# Side-chain replacements in a nanobody against a DUF2249 protein

The target was a bacterial DUF2249 domain-containing protein: MNFQKPTGAIYDVRRLPSERKQSAVLSMFDGLRPSQTFTVVLDFDPDKLKRQFEAFFAGEHIWVCLKPGPPEWLIEIARPQSAR

The starting nanobody, numbered sequentially along its chain like the target, was: QLQLVESGGGLVQAGGSMRLSCAASGTGSIFYMGWHRQAPGKQRELVARIGGGSTSYDDSVKGRFTISRDNTKNTVYLQMNSLKVEDTAVYYCAALAGGLVGGRPSIDDYWGQGTQVTVSS

Every structure and every verdict on binding here came from computer prediction, not from measurement.

## 1. Serine 106 to isoleucine

Changing serine 106 to isoleucine in the nanobody's CDR3 left predicted affinity about the same, so the starting design remained the incumbent. Ser106 had only grazed the target's Gln22 and Lys48, and Ile106 found no lasting partner. The added hydrophobic bulk apparently had nothing to settle against.

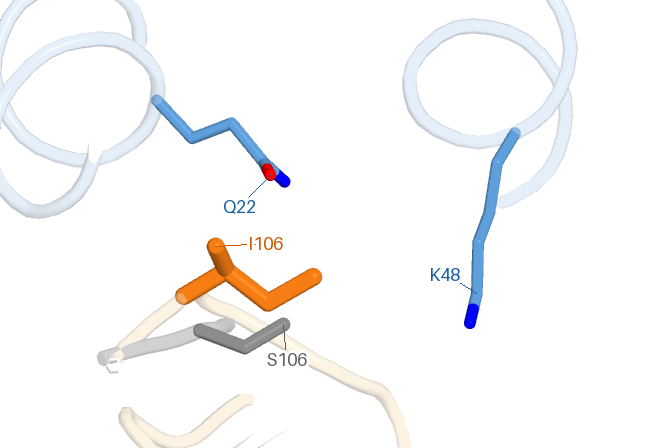
Serine 106 to isoleucine, with the old side chain in gray, the new one in orange and target residues Gln22 and Lys48 in blue. Here and below, any dashes link polar atoms that lie close in one sampled model; a bond that most other predictions lack is treated as absent in the text.

## 2. Glycine 52 to serine

The CDR2 replacement of glycine 52 to serine ranked about level with the incumbent and was not kept. Gly52 had brushed the target's Asp30, whereas Ser52 formed a hydrogen bond to it. A new hydrogen bond can bring little net gain, since both partners must give up water to make it.

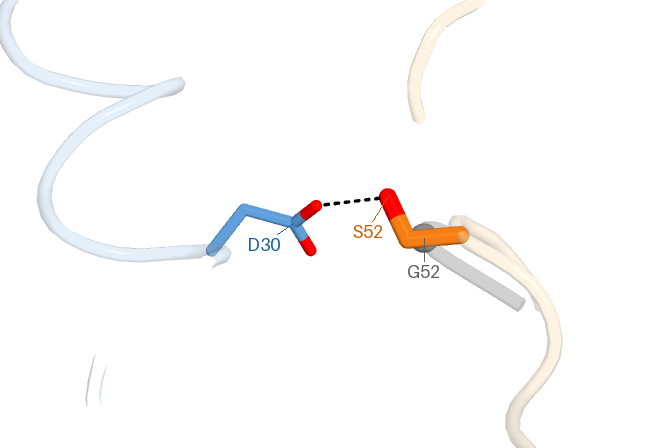
Glycine 52 to serine, beside target Asp30.

## 3. Phenylalanine 31 to leucine

With phenylalanine 31 changed to leucine in CDR1, computed binding went up, and this variant became the incumbent. Neither side chain kept up any contact with the target, so the contacts did not explain the gain. An indirect effect on the loop's shape was one possibility.

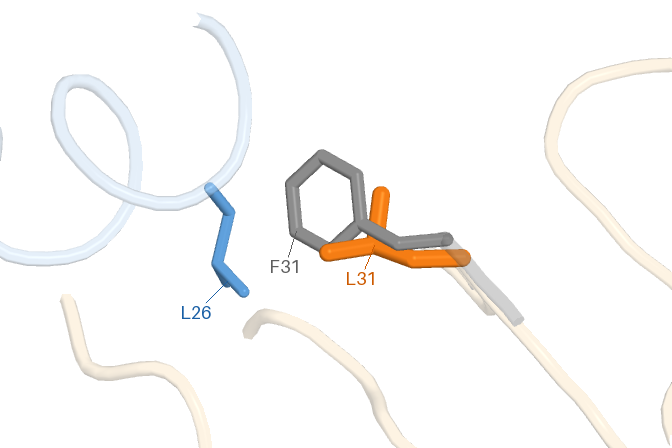
Phenylalanine 31 to leucine, shown with target Leu26.

## 4. Leucine 96 to valine

A variant taking leucine 96 to valine in CDR3 was predicted to bind far worse and was dropped. Leu96 had rested against the target's Leu26, Gln52 and Phe56, but with Val96 the nanobody could not be placed reliably. Valine is shorter and branches closer to the backbone, so it may have failed to reach this largely hydrophobic patch.

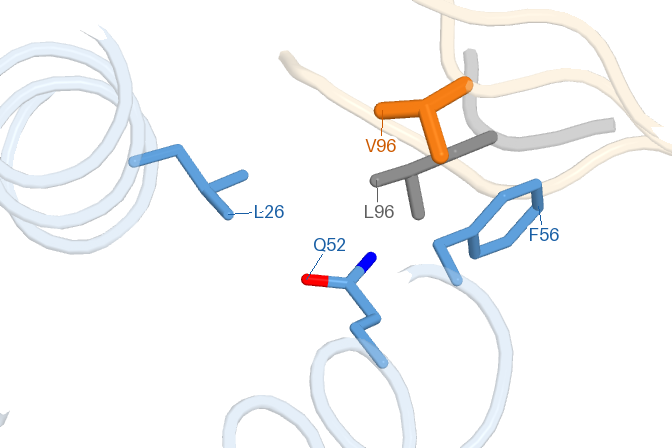
Leucine 96 to valine, with target Leu26, Gln52 and Phe56.

## 5. Isoleucine 107 to valine

Changing isoleucine 107 to valine in CDR3 lowered predicted affinity, and the incumbent stayed. Ile107 had lain against the target's Gln22, Ser23 and Leu26, with its backbone hydrogen-bonded to Gln22 and Gln52. Val107 kept those bonds and added another to target Lys48, but no longer reached Leu26. The nanobody's Leu46 also came away from target Ala58. The lost nonpolar contact may have outweighed the added bond.

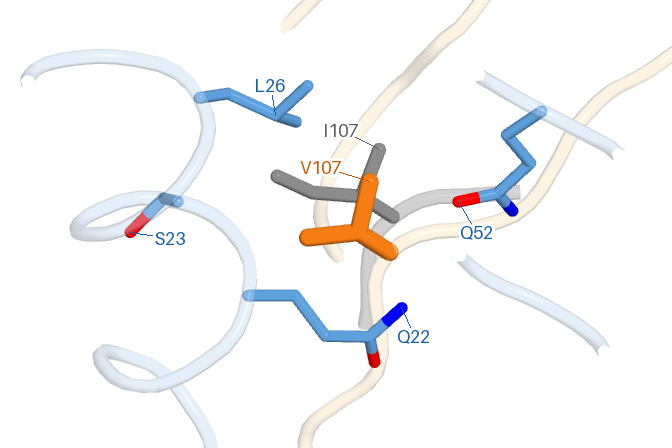
Isoleucine 107 to valine, with target Gln22, Ser23, Leu26 and Gln52.

## 6. Leucine 96 to phenylalanine

The replacement of leucine 96 to phenylalanine ranked lower than the incumbent and was set aside. Phe96 still met the target's Leu26, Gln52 and Phe56, and extended to Phe57. Elsewhere, the nanobody's Tyr32 gained contact with target Leu26, and its Asp108 hydrogen-bonded to Gln52. Touching more of the target was therefore not enough. Together with the valine result, this suggested a space suited to leucine's particular size and shape.

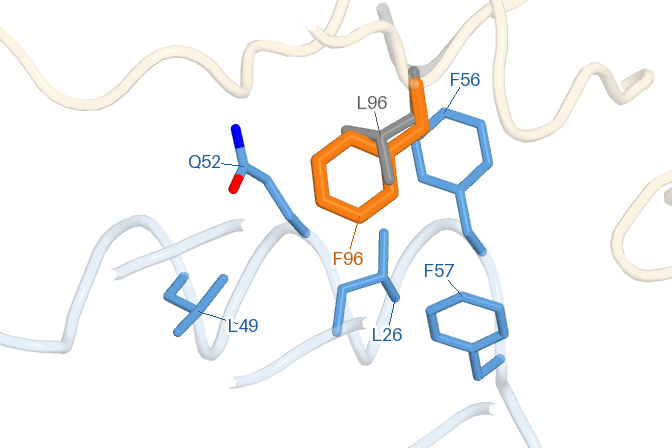
Leucine 96 to phenylalanine, among target Leu26, Leu49, Gln52, Phe56 and Phe57.

## 7. Tyrosine 32 to asparagine

When tyrosine 32 was changed to asparagine in CDR1, computed binding went down sharply, and the incumbent was retained. Tyr32 had hydrogen-bonded to the target's Asp30 and leaned on Phe57, while the variant gave no trustworthy model of the complex. Asparagine can form hydrogen bonds, but it is short and has no ring, which probably made it a poor partner for Phe57.

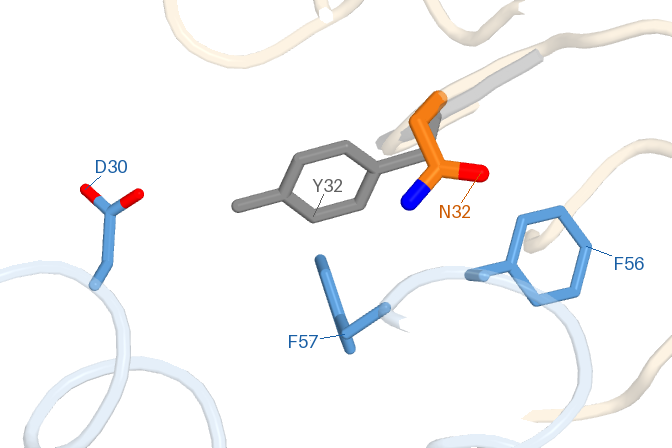
Tyrosine 32 to asparagine, with the variant laid onto the earlier design's pose beside target Asp30, Phe56 and Phe57.

## 8. Arginine 49 to leucine

Changing arginine 49 to leucine in CDR2 was expected to hurt binding badly, so it was not carried forward. Arg49 had formed a salt bridge with the target's Glu60, hydrogen-bonded to the backbone of Phe56 and stretched along Phe56 and Phe57. How the Leu49 variant sat on the target was uncertain. Leucine offers hydrocarbon surface without arginine's charge, reach or hydrogen-bond donors, any of which could have mattered.

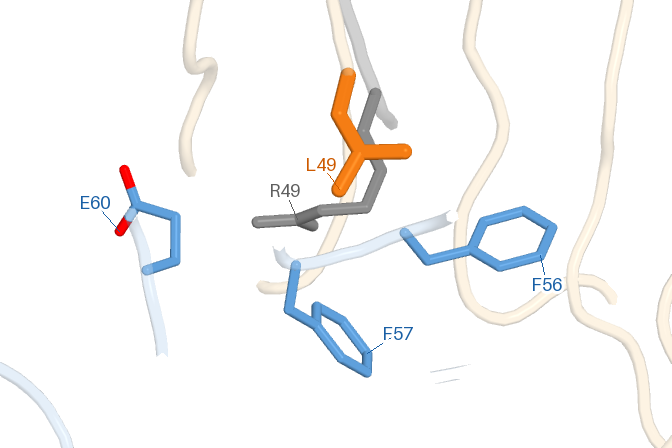
Arginine 49 to leucine, with target Phe56, Phe57 and Glu60.

## 9. Arginine 49 to tryptophan

The variant changing arginine 49 to tryptophan ranked far lower, leaving the incumbent in place. Again no dependable binding arrangement emerged. A large ring might seem a good match for the target's Phe56 and Phe57, but it cannot form a salt bridge with Glu60. Both replacements here pointed toward a need for a long, flexible, positively charged side chain.

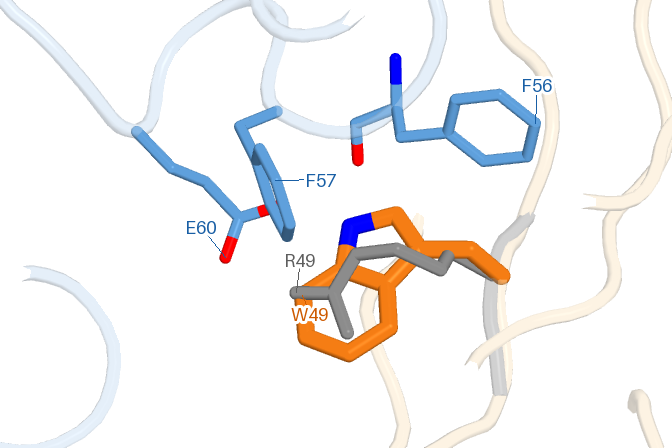
Arginine 49 to tryptophan, with the variant superimposed on the earlier design's pose near target Phe56, Phe57 and Glu60.

## 10. Aspartate 109 to asparagine

After the CDR3 replacement of aspartate 109 to asparagine, predicted affinity was lower, and the variant was discarded. Asp109 had sat against the target's Gln52 and Phe56, whereas Asn109 only skimmed Arg51, Gln52, Ala55 and Phe56. The nanobody's framework residue Trp111 also lost its contact with Ala55. Since aspartate and asparagine are nearly the same size, the carboxylate may have helped seat this stretch of the loop.

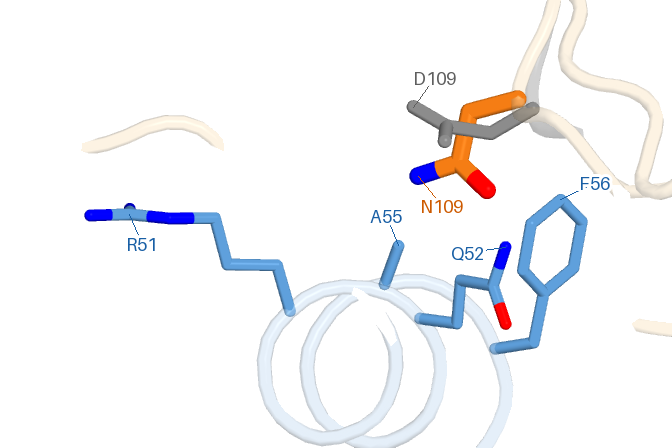
Aspartate 109 to asparagine, with target Arg51, Gln52, Ala55 and Phe56.

## 11. Tyrosine 32 to histidine

With tyrosine 32 changed to histidine, the nanobody was predicted to bind better, and His32 joined Leu31 in the new incumbent. Like tyrosine, histidine hydrogen-bonded to the target's Asp30 and lay against Phe57. The nanobody's Ser56 gained packing against target Glu60, while its Arg49 lost the hydrogen bond to the Phe56 backbone. The contrast with asparagine suggested that an aromatic ring mattered here, though the contacts did not make clear why the smaller ring was preferred.

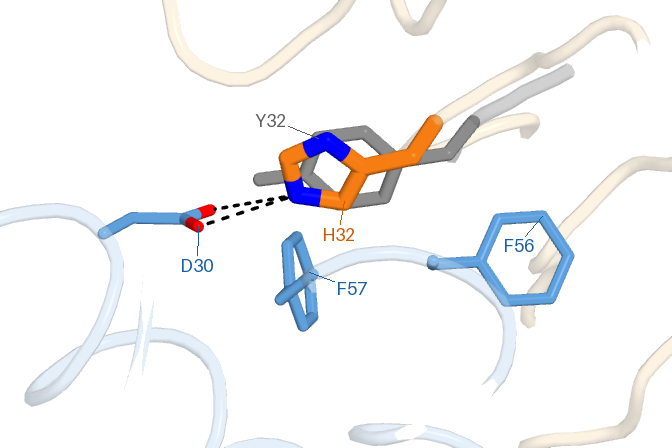
Tyrosine 32 to histidine, beside target Asp30, Phe56 and Phe57.

## 12. Serine 56 to asparagine and aspartate 109 to leucine

This variant combined serine 56 to asparagine in CDR2 with aspartate 109 to leucine in CDR3. Computed binding went down steeply, and neither was kept. Asn56 still touched the target's Glu60 but lacked serine's hydrogen bond to it. Leu109 pressed against target Gln52, Ala55 and Phe56, giving up the hydrogen bond that Asp109 had made to Gln52.

Gains elsewhere did not compensate: the nanobody's His32 reached target Phe56, Arg49 regained its bond to that residue's backbone, and Ser106 bonded to target Lys48. The lost polar contacts were a plausible cause, but the effects of the two replacements could not be separated.

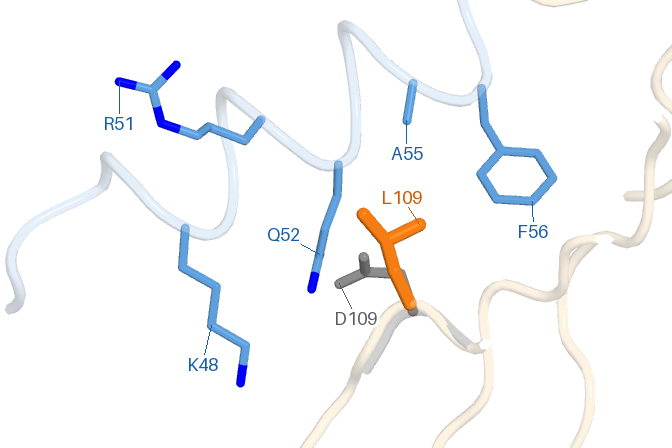
Aspartate 109 to leucine, with target Lys48, Arg51, Gln52, Ala55 and Phe56.

## 13. Isoleucine 107 to valine

Tried on the incumbent carrying His32, isoleucine 107 to valine left predicted affinity essentially unchanged and was not adopted. Ile107 had touched the target's Gln22, Ser23 and Leu26, and Val107 let go of Gln22 while holding the others. In variant 5, the same replacement had lost Leu26 and ranked lower. The comparison hinted that Leu26 was the more valuable contact, and that a replacement's effect could depend on the surrounding sequence.

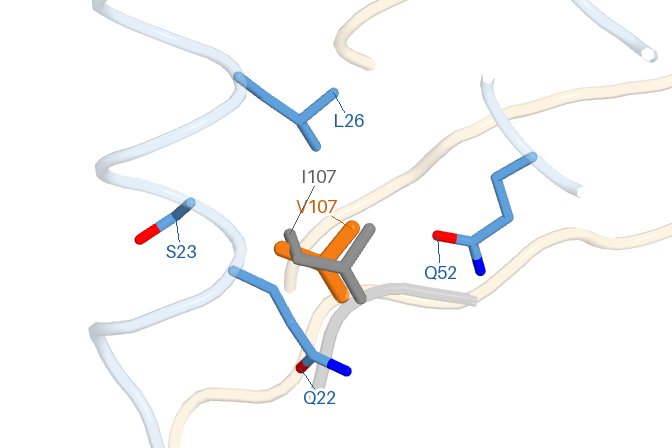
Isoleucine 107 to valine, alongside target Gln22, Ser23, Leu26 and Gln52.

## 14. Tyrosine 57 to isoleucine and alanine 95 to valine

Pairing tyrosine 57 to isoleucine in CDR2 with alanine 95 to valine in CDR3 gave a variant predicted to bind much worse, so the incumbent stood. Tyr57 had made no sustained contact, and Ala95 had only brushed the target's Phe56. The variant sat differently on the target, with Ile57 grazing Phe56 and Val95 lacking a steady partner. The original residues may have supported the nanobody's own shape, though neither replacement could be blamed individually.

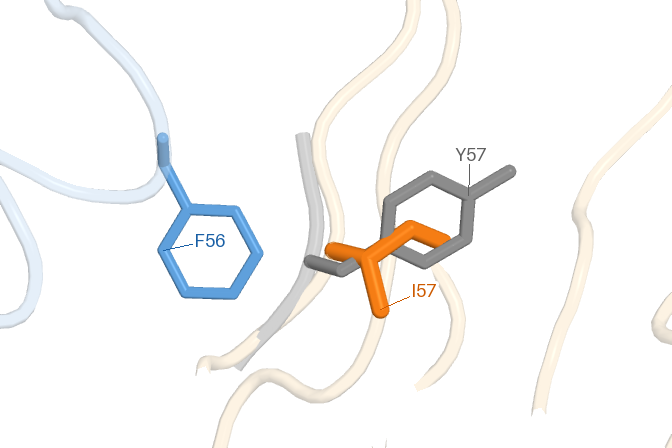
Tyrosine 57 to isoleucine, with the old binder laid onto the new pose near target Phe56.

## 15. Glycine 52 to serine and alanine 94 to valine

Together, glycine 52 to serine in CDR2 and alanine 94 to valine in CDR3 ranked higher, and both entered the incumbent. Where Gly52 had scarcely met the target's Asp30, Ser52 hydrogen-bonded to it, while the nanobody's His32 lost its own bond to that residue. Val94 rested on target Phe56 as alanine had, and its extra methyl groups may have covered the ring more fully. Ser52 alone had made little difference in variant 2, but that was before Leu31 and His32, and Val94 was never tried alone. The gain could therefore be credited only to the pair.

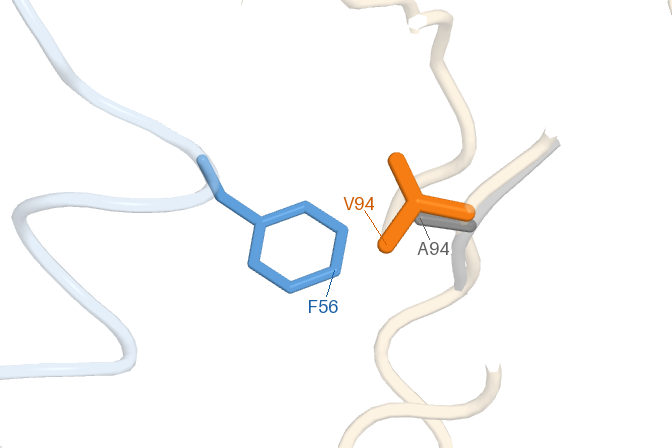
Alanine 94 to valine, beside target Phe56.

## 16. Leucine 100 to isoleucine

With leucine 100 changed to isoleucine in CDR3, computed binding held about steady, and the incumbent was kept. Neither residue engaged the target consistently, so exchanging these similar side chains probably left the interface undisturbed.

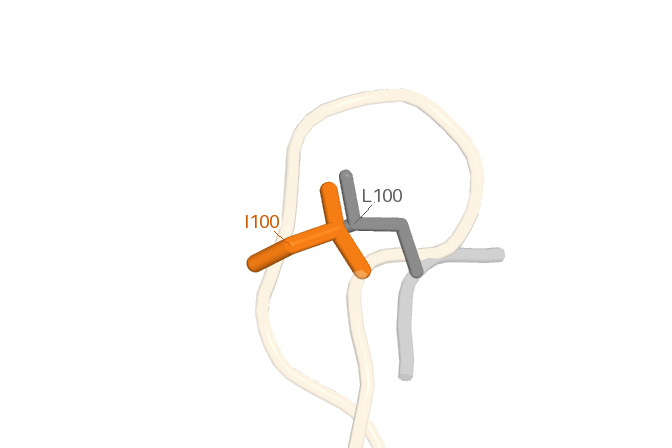
Leucine 100 to isoleucine, with no target residue near enough to be drawn.

## The resulting design and what the predictions favored

Variant 15 was the best design overall, carrying phenylalanine 31 to leucine, tyrosine 32 to histidine, glycine 52 to serine and alanine 94 to valine. Its predicted affinity was far higher than the starting nanobody's, and its interface was modelled with confidence.

Its sequence was: QLQLVESGGGLVQAGGSMRLSCAASGTGSILHMGWHRQAPGKQRELVARIGSGSTSYDDSVKGRFTISRDNTKNTVYLQMNSLKVEDTAVYYCVALAGGLVGGRPSIDDYWGQGTQVTVSS

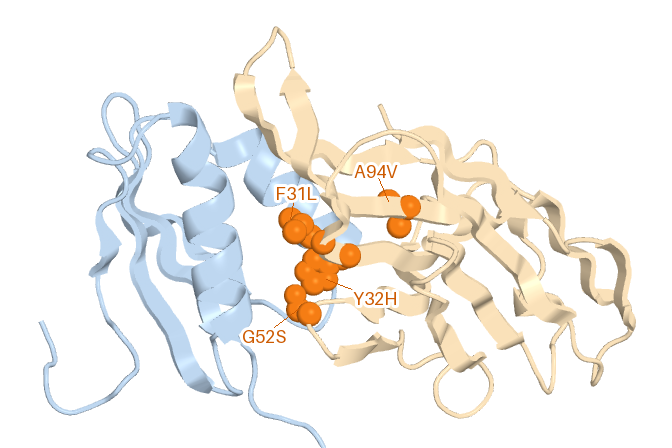
The whole final complex, with the target in pale blue, the nanobody in pale orange and the side chains that differ from the start as orange spheres.

The predictions favored a binder that fitted closely over the target's hydrophobic Leu26, Phe56 and Phe57. On the nanobody, this meant leucine at 96, an aromatic ring at 32, preferably histidine, and enough reach at 107 to meet Leu26, with isoleucine the safer choice. Val94 on Phe56 was favored in combination with Ser52, and Leu31 was favored without any steady contact. The framework's His36 and Leu46, never varied, covered target Ala55, Phe56 and Ala58.

Around that patch, the predictions favored polar partners: the nanobody's Arg49 for target Glu60, Asp108 for Lys48, Ser52 for Asp30, and the backbone of Ile107 for Gln22, Lys48 and Gln52. Aspartate also remained the preferred residue at 109. The replacements to avoid were those that shrank or enlarged Leu96, removed the ring at 32, traded Arg49 for a hydrophobic residue or neutralized Asp109. Even positions with little direct contact called for care, since changing 57 and 95 together was expected to hurt binding severely.